# Fitting a helical minibinder to a tRNA deaminase

A phenylalanine in a loop near the end of the target chain made a natural landmark, with side chains from separate binder helices gathered around it. The target was the tRNA-specific adenosine deaminase of candidate division CPR1 bacterium ADurb.Bin160, and the binder was a 94-residue miniprotein. All structures here were computed, and every effect on binding is a prediction, not a measurement.

Target sequence: MINFKQNHILKLAIQEAEKSNYKQKLGAVIFDKKIIISSGHNTHSSKRKKLHPQFQKWNGSIHAEVDAIIRARKELKGCSLLVVRLNNKSEIRLAKPCKECMKYILYVGIKKIYYSSNKFPFIEKINMKNIW

Starting binder: EMSPQEKFRKKFKASEKEFRKFLREQIEASKKEHGGPLTLFQMENLMFLIFVALGFSLKQFDNALAKFRKKAGGSMSDKEFENFMVEQFKLLTQ

In silico complex, binder last:
Amino acid sequence: MINFKQNHILKLAIQEAEKSNYKQKLGAVIFDKKIIISSGHNTHSSKRKKLHPQFQKWNGSIHAEVDAIIRARKELKGCSLLVVRLNNKSEIRLAKPCKECMKYILYVGIKKIYYSSNKFPFIEKINMKNIW
Amino acid sequence: EMSPQEKFRKKFKASEKEFRKFLREQIEASKKEHGGPLTLFQMENLMFLIFVALGFSLKQFDNALAKFRKKAGGSMSDKEFENFMVEQFKLLTQ
């Protein structure tokens, strides 16, 4: 059985991933307990001009986690993050945040990080002891 | 190669008995977690999680959910839920 019990958050993350025009579709949701704070998906660099200036220097696509952080427009101390990836068949794939995204996630104060994985039940939590 | 979700779909398409066993296991686990019989809302939540595990899309889930709500009428037994899930699985894997 899936241990991630906040189905409305998982559904929103999947919905957000489906908005991506990329082959690898990623969606992210920032939440506090049951309350949704923001959501985002991997998106074109052209949208960077509409985001917070500190993120405008990046080349290439904007990562789903970063998009969600930008859209929150506030400090996220103690919040949680779920990130999911879908392939073109709407199947859950591995979406563990990369080292650079992890730096921003921790900088903004996010406490709990969940990601989609390739192994049933398909949602895993990051072990904070293994981040470095 | 074949995704974990595709492997599940193929296993359950080849054996309805195995799919029904999986469904009963999920139903019993959810009942133990909630401490009693499943409400319709809890059945909807379980259906969503199973659809994710099988690699079905949100559109496919929303269509199945609409049918579920129309059929339920106020309550649904565990067996009726199991039968509904098998029916939806067969439609989605034709």
């Amino acid at each position: 059985m899936i241990n991630f019990k906040q189905n409305h958050i998982l559904k929103l993350a999947i919905q957000e991933a489906e908005k991506s025009n990329y082959k690898q579709k990623l969606g992210a949701v920032i939440f506090d307990k049951k309350i949704i704070i923001s959501s985002g998906h991997n998106t074109h660099s052209s949208k960077r001009k509409k985001l917070h200036p500190q993120f405008q220097k990046w080349n290439g696509s904007i990562h789903a986690e970063v998009d969600a952080i930008i859209r929150a427009r506030k400090e996220l101390k103690g919040c949680s993050l779920l990130v999911v990836r879908l392939n073109n068949k709407s199947e859950i794939r591995l979406a563990k945040p990369c080292k650079e995204c992890m730096k921003y996630i921790l900088y903004v104060g996010i406490k709990k990080i969940y990601y989609s994985s390739n192994k049933f039940p398909f949602i895993e939590k990051i072990n904070m002891k293994n981040i470095w | 190669e074949m995704s974990p979700q595709e492997k599940f779909r193929k296993k359950f398409k080849a054996s309805e008995k195995e799919f029904r066993k999986f469904l009963r296991e999920q139903i019993e686990a959810s009942k133990k977690e909630h401490g009693g019989p499943l409400t319709l809302f809890q059945m909807e939540n379980l259906m969503f999680l199973i659809f994710v595990a099988l690699g079905f899309s949100l559109k496919q889930f929303d269509n199945a959910l609409a049918k579920f709500r129309k059929k339920a009428g106020g309550s649904m037994s565990d067996k009726e839920f199991e039968n509904f899930m098998v029916e939806q699985f067969k439609l989605l894997t034709q």

That phenylalanine was target F122. The binder's first helix lay against it and nearby F120 and E91, while the third and fourth helices covered the target helix running from N7 to E18. Each round changed the current lead, initially the starting binder.

## Round 1: Position 49

L49->N left predicted affinity about the same, and the change was not kept. In the binder's third helix, leucine had rested on target I2 and N7; asparagine met M1 and I2 instead. The position apparently tolerated a polar side chain.

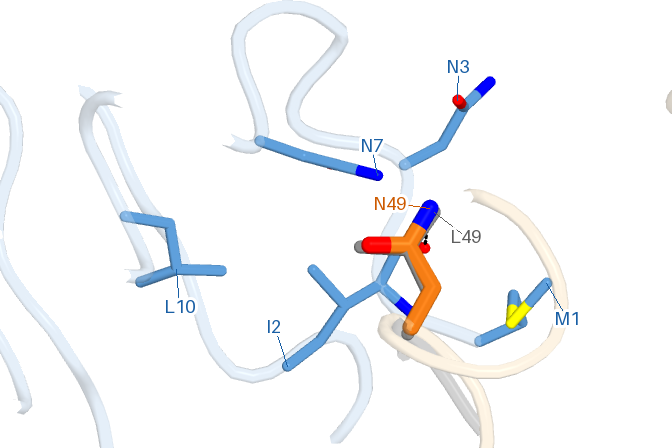
L49->N near target M1, I2 and N7, with the old side chain gray, the new one orange and target residues blue. Dashes in these pictures mark polar contacts in a single prediction; the text goes by what most predictions agree on, which may be fewer bonds.

## Round 2: Position 53

A53->S made no real difference to predicted binding and was set aside. Serine, also in the third helix, touched target F120 and F122 as alanine had. Its hydroxyl found no hydrogen bond on this aromatic surface.

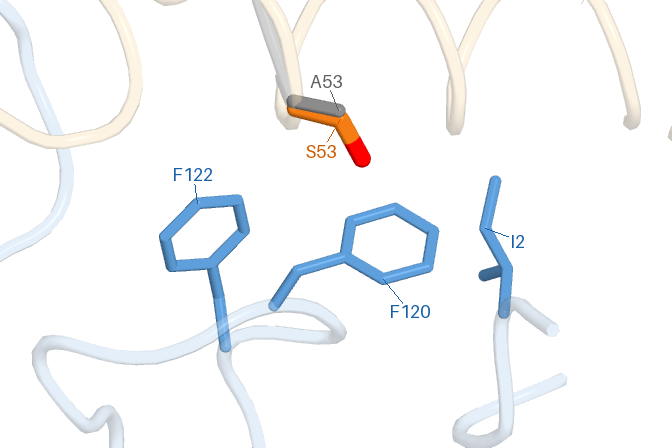
A53->S beside target I2, F120 and F122.

## Round 3: Position 57

With S57->K, the modelled interaction held steady, so the lead stayed. The binder's loop serine had only grazed target S90. Lysine lay against it more fully, but its charge gained no partner.

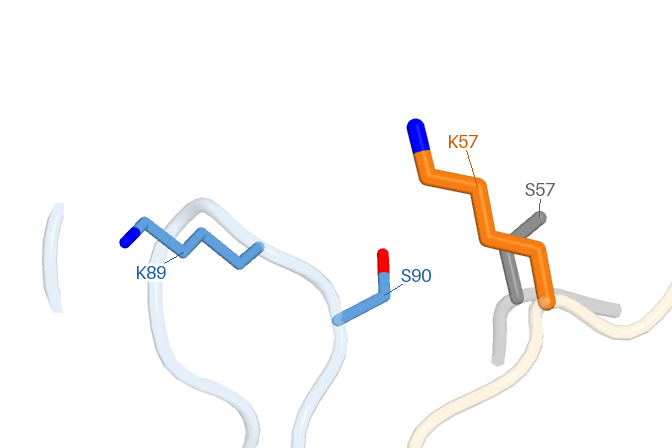
S57->K beside target K89 and S90.

## Round 4: Position 33

E33->D was predicted to bind better and became the current lead. Shortening this second-helix acid gave up a salt bridge with target K5. Meanwhile, binder V52 gained target I2 and I14, and binder A53 moved from F120 and F122 to I2. The new hydrophobic packing may have outweighed the ion pair, as salt bridges at a surface often contribute little.

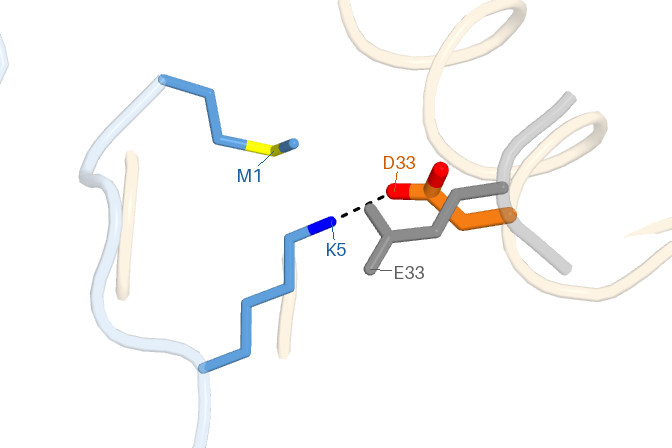
E33->D near target M1 and K5.

## Round 5: Positions 5 and 49

Q5->E + L49->F gave a far poorer predicted binder and was discarded. No reliable pose emerged. Glutamine in the first helix had touched target E91 and F122 and hydrogen-bonded to the I92 backbone. Glutamate might have repelled E91, or phenylalanine might have crowded target M1 and N7, where leucine had sat.

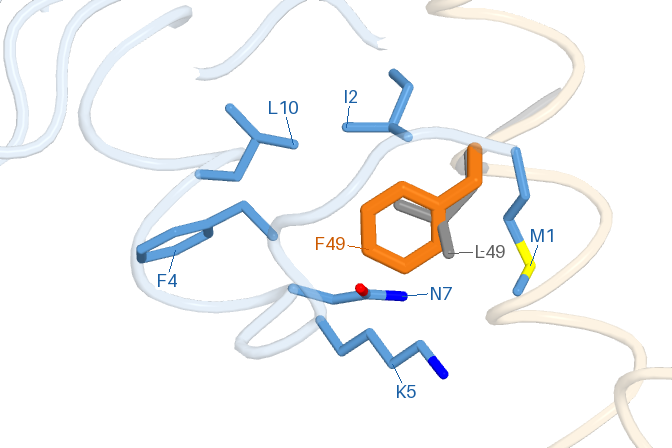
L49->F near target M1, I2 and N7, with the variant laid onto the earlier design's pose.

## Round 6: Positions 48 and 62

Predicted affinity fell sharply with F48->L + D62->S, which was rejected. The third-helix phenylalanine had spanned target N7, L10 and K11, whereas leucine reached only N7. In the fourth helix, serine lost aspartate's salt bridge to K11. Both changes thus loosened the hold on that lysine, and their effects could not be separated.

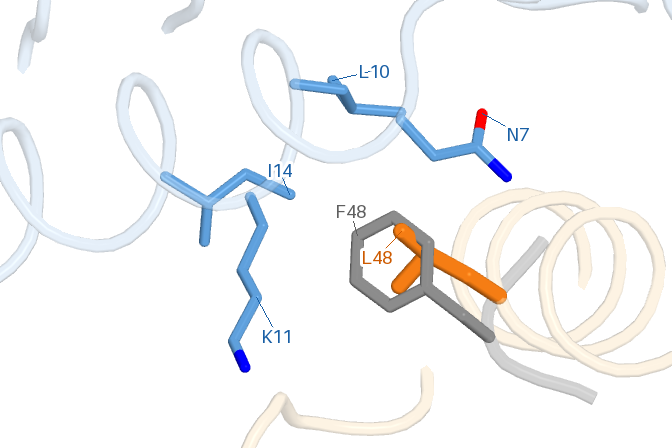
F48->L against target N7, L10 and K11.

## Round 7: Positions 5 and 53

Q5->R + A53->G made the modelled interaction much weaker, and the lead stood. Arginine traded glutamine's hydrogen bond to the target I92 backbone for bonds to the S117 and F122 backbones, while binder R9 came close to the like-charged target R93. Glycine lost alanine's contact with target I2 and may also have destabilized its helix.

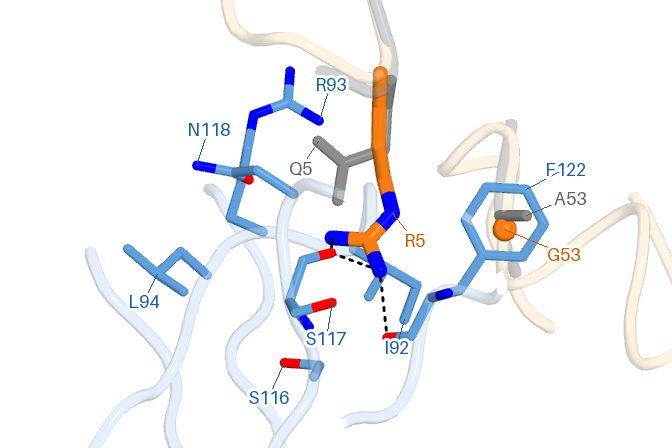
Q5->R + A53->G near target I92, R93, S117 and F122, with the old binder laid onto the new pose.

## Round 8: Positions 26 and 48

Q26->N + F48->L was predicted to bind worse and was dropped. Position 26, in the second helix, shifted from target M1 to I2. Leucine held target N7 and L10 but missed K11, and binder V52 lost I2 and I14. The smaller side chain at 48 was a plausible cause, though not an isolated one.

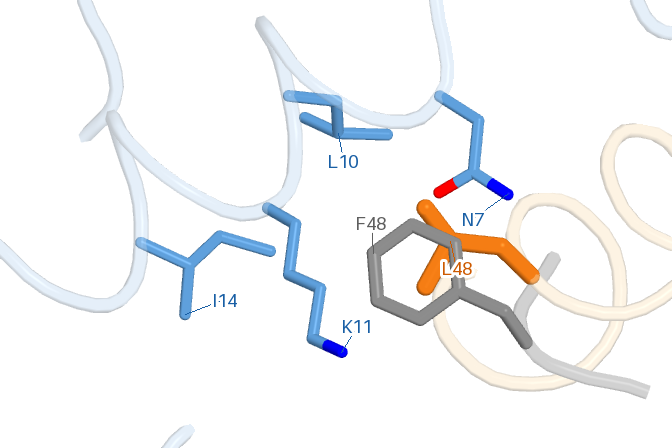
F48->L beside target N7, L10, K11 and I14.

## Round 9: Positions 49 and 56

L49->I + F56->H lowered predicted affinity greatly and was not retained. Isoleucine kept target N7 but exchanged M1 for I2, which binder V52 and A53 both lost. The loop phenylalanine had merely brushed target S90, and histidine made no lasting contact. These modest shifts did not readily explain so large a drop.

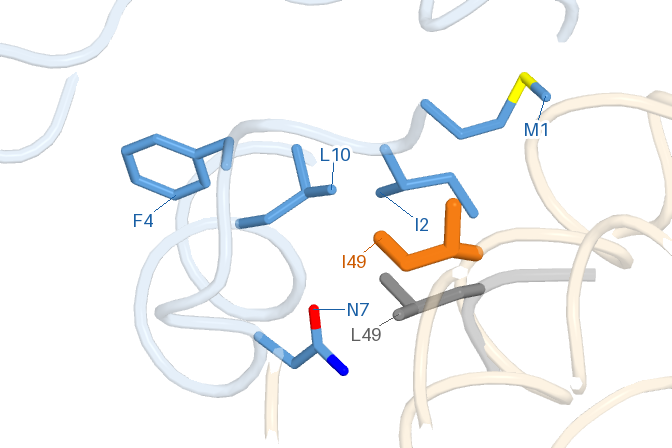
L49->I among target M1, I2 and N7.

## Round 10: Positions 57 and 58

S57->R + L58->P was expected to hurt severely, so the lead remained. The variant could not be placed confidently on the target. Leucine, in the fourth helix, had covered target K11, I14, Q15 and E18. Since position 57 had already accepted a long positive side chain, proline, which can distort helices, was the likelier culprit.

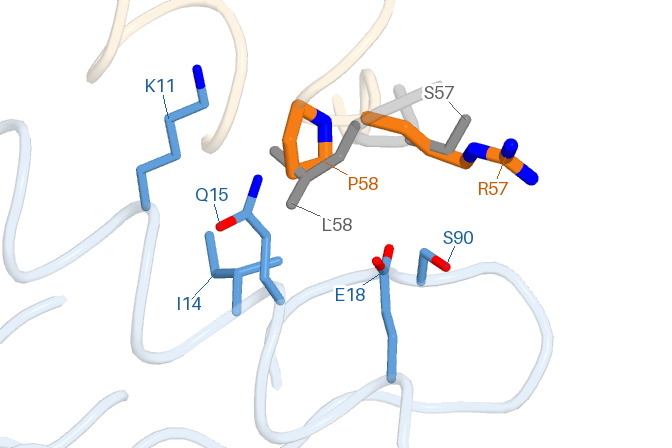
S57->R + L58->P near target K11, I14, Q15, E18 and S90.

## Round 11: Positions 5 and 8

The modelled interaction got weaker with Q5->S + F8->L, and neither change was kept. Serine lost the hydrogen bond to the target I92 backbone and scarcely reached E91 or F122. Leucine only skimmed target F120, where phenylalanine had made firm contact. Both first-helix replacements seemed too small to fill the space.

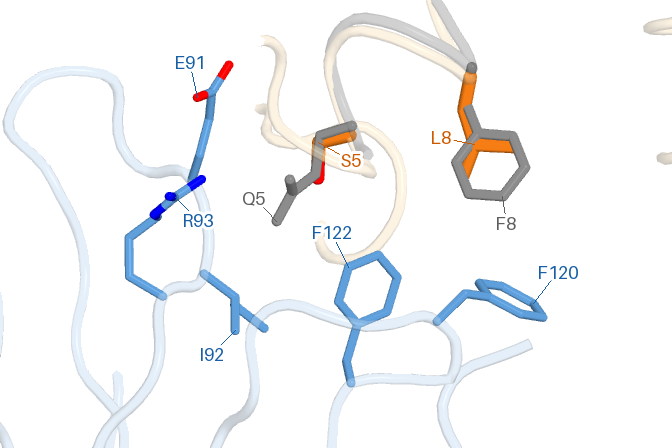
Q5->S + F8->L facing target E91, I92, F120 and F122.

## Round 12: Position 4

P4->D left predicted binding essentially unchanged and was passed over. Proline in the first helix had rested on target F122. Aspartate added K119 and F120 and formed hydrogen bonds with the N118 and F120 backbones, while binder Q5 lost target E91. The cost of stripping water from an acid may have offset the new bonds.

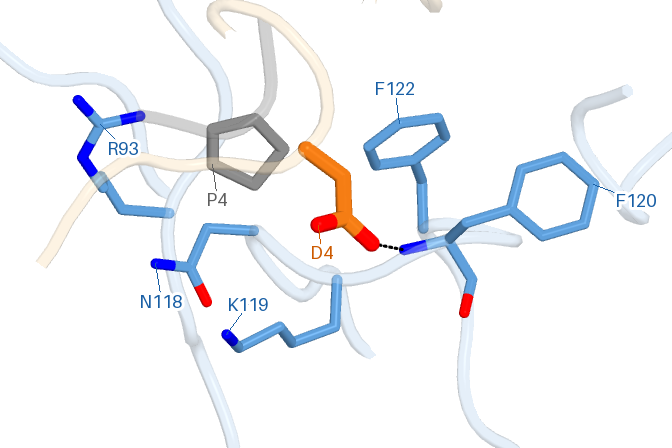
P4->D beside target N118, K119, F120 and F122.

## Round 13: Positions 3 and 58

S3->T + L58->A was predicted to bind far worse and went no further. Threonine preserved the loop serine's hydrogen bond to target E91. Alanine, however, lost leucine's contact with target K11 and hardly reached I14, Q15 or E18. That loss of coverage was the more likely cause.

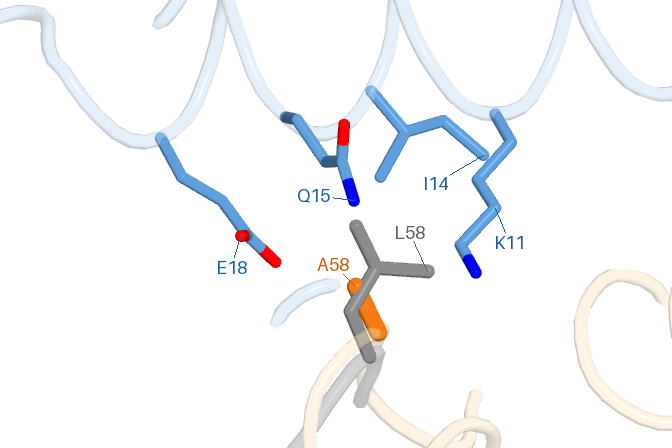
L58->A opposite target K11, I14, Q15 and E18.

## Round 14: Positions 41 and 53

Predicted affinity rose with F41->K + A53->V, and the pair entered the current lead. Alanine had touched only target I2, whereas valine bridged I2, F120 and F122, a good match for its branched hydrocarbon. Binder N45 lost its hydrogen bond to target N7. Position 41, in the third helix, had no stable target contact before or after, which pointed to valine without excluding an indirect effect of lysine.

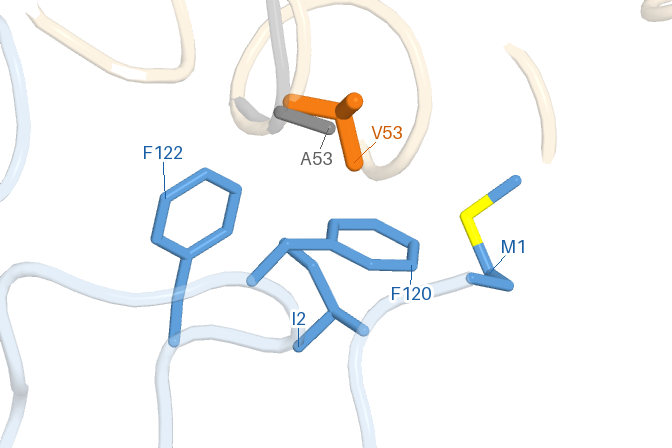
A53->V among target I2, F120 and F122.

## Round 15: Positions 4 and 48

P4->D + F48->L produced a much poorer predicted binder and was rejected. Aspartate again lay along target K119, F120 and F122, but binder S3 lost its hydrogen bond to E91. Leucine kept target N7 while giving up L10 and K11. Because P4->D alone had been neutral on the previous lead, suspicion fell mainly on losing the ring at 48.

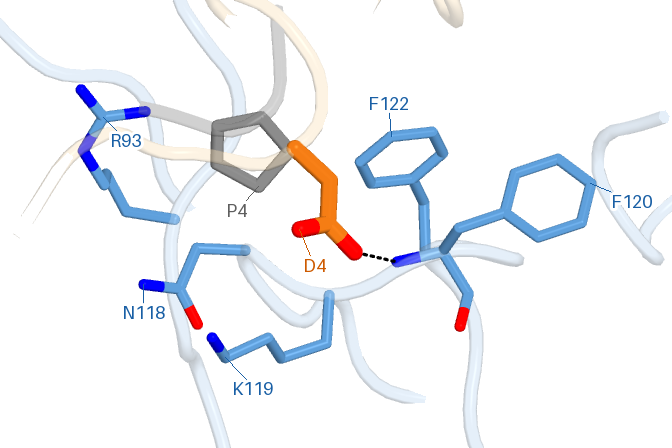
P4->D near target K119, F120 and F122.

## Round 16: Positions 26 and 58

Q26->N + L58->Y was expected neither to help nor to hurt, and the lead stayed. Position 26 remained on target M1. Tyrosine covered target K11, I14 and Q15, and its backbone hydrogen-bonded to E18. Binder D62 lost its salt bridge to K11 and binder K41 drew near that same positive charge, perhaps cancelling any gain.

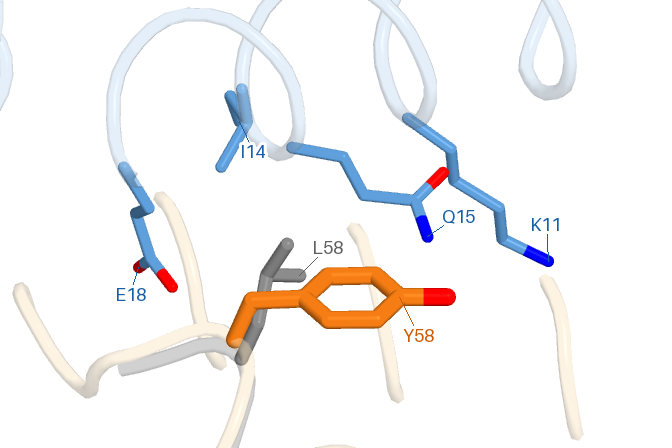
L58->Y against target K11, I14, Q15 and E18.

## Round 17: Positions 3 and 50

Predicted affinity fell with S3->N + I50->M, which was not adopted. Asparagine kept the hydrogen bond to target E91 and added contact with R93. Methionine, in the third helix, settled on target M1, which isoleucine had only grazed. The contacts offered no clear reason for the decline.

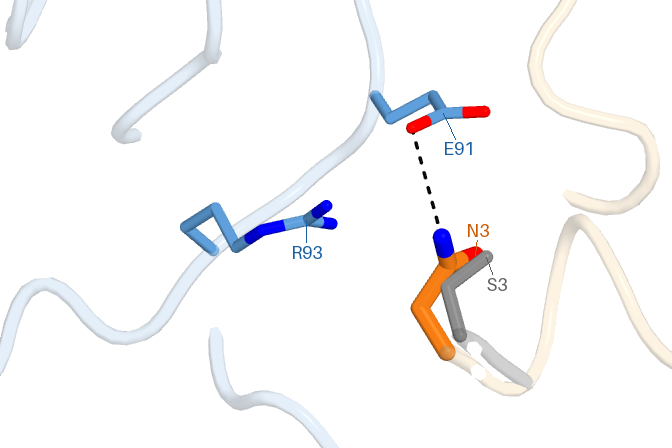
S3->N near target E91 and R93.

## Round 18: Positions 8 and 58

F8->E + L58->F weakened the modelled interaction greatly and was discarded. Glutamate, a poor partner for an aromatic face, lost target F120. Phenylalanine at 58 met target K11 and Q15 but left I14, and binder D62 lost its salt bridge. Since the similar tyrosine had been tolerated, the change at 8 probably mattered more.

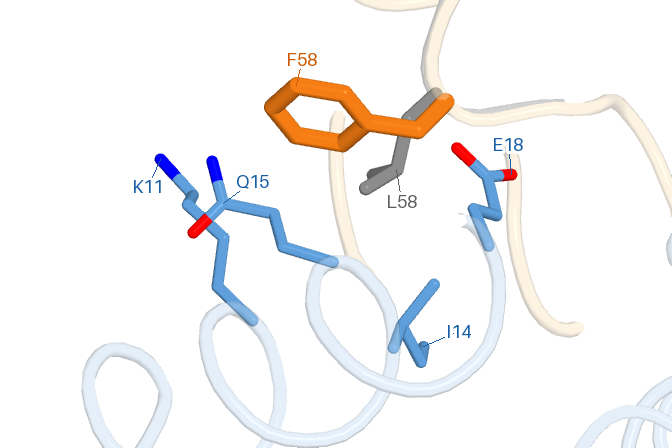
L58->F beside target K11, I14, Q15 and E18.

## Round 19: Positions 26 and 49

Q26->N + L49->Q was predicted to bind better and was carried forward. Position 26 stayed on target M1. Glutamine gave up leucine's contact with target I2, kept M1 and N7, and added hydrogen bonds to N7 and the F4 backbone. Binder L46 and V53 also closed onto M1. Glutamine's amide plausibly reached partners that the shorter asparagine had missed, although this change was never tested alone.

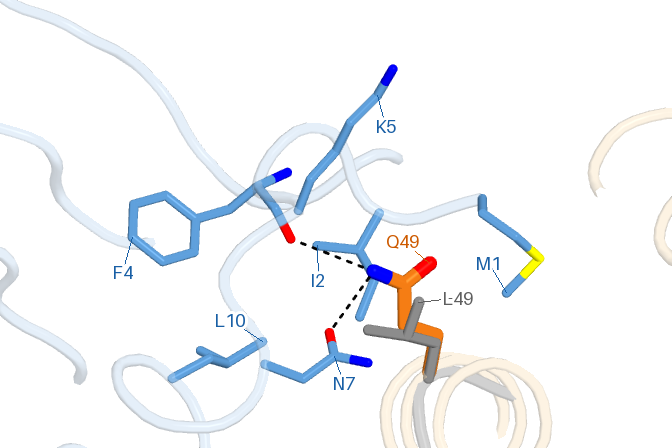
L49->Q among target M1, F4 and N7.

## The final design

The best design carried Q26->N + E33->D + F41->K + L49->Q + A53->V. It had a confidently modelled interface and was predicted to bind far better than the starting binder.

Final binder: EMSPQEKFRKKFKASEKEFRKFLRENIEASKKDHGGPLTLKQMENLMFQIFVVLGFSLKQFDNALAKFRKKAGGSMSDKEFENFMVEQFKLLTQ

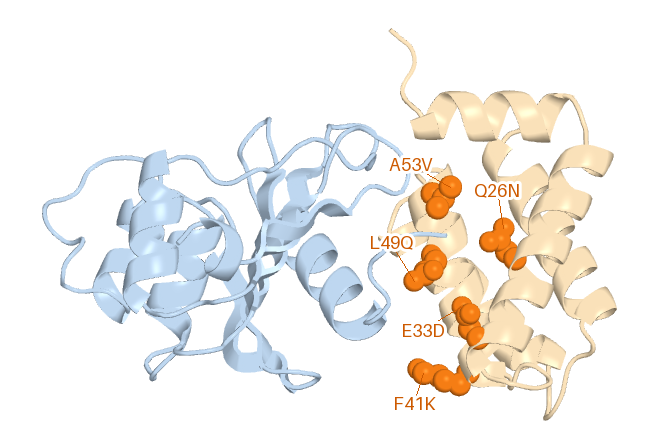
The final complex, with the target pale blue, the binder pale orange and side chains that differ from the start as orange spheres.

## What this target wants

Along the target helix, the predictions favored broad side chains: phenylalanine at binder position 48 over N7, L10 and K11, and leucine at 58 over I14 and its neighbors, with tyrosine tolerated. The binder's D62 supplied an acidic partner for target K11.

At the target loops, they favored keeping binder F8 against F120 and binder Q5 bonded to the I92 backbone, while the binder's S3 and R9 engaged target E91. Near the target's N-terminus, they favored compact hydrophobic valines at binder 52 and 53 and a hydrogen-bonding glutamine at 49. At 33, aspartate was preferred even though it sacrificed a salt bridge.

The modelled outcomes argued against shrinking binder positions 5, 8, 48 or 58, placing a charge at 5 or 8, and putting glycine at 53 or proline at 58. Those cautions all came from paired changes, so the blame on any single residue remained an inference.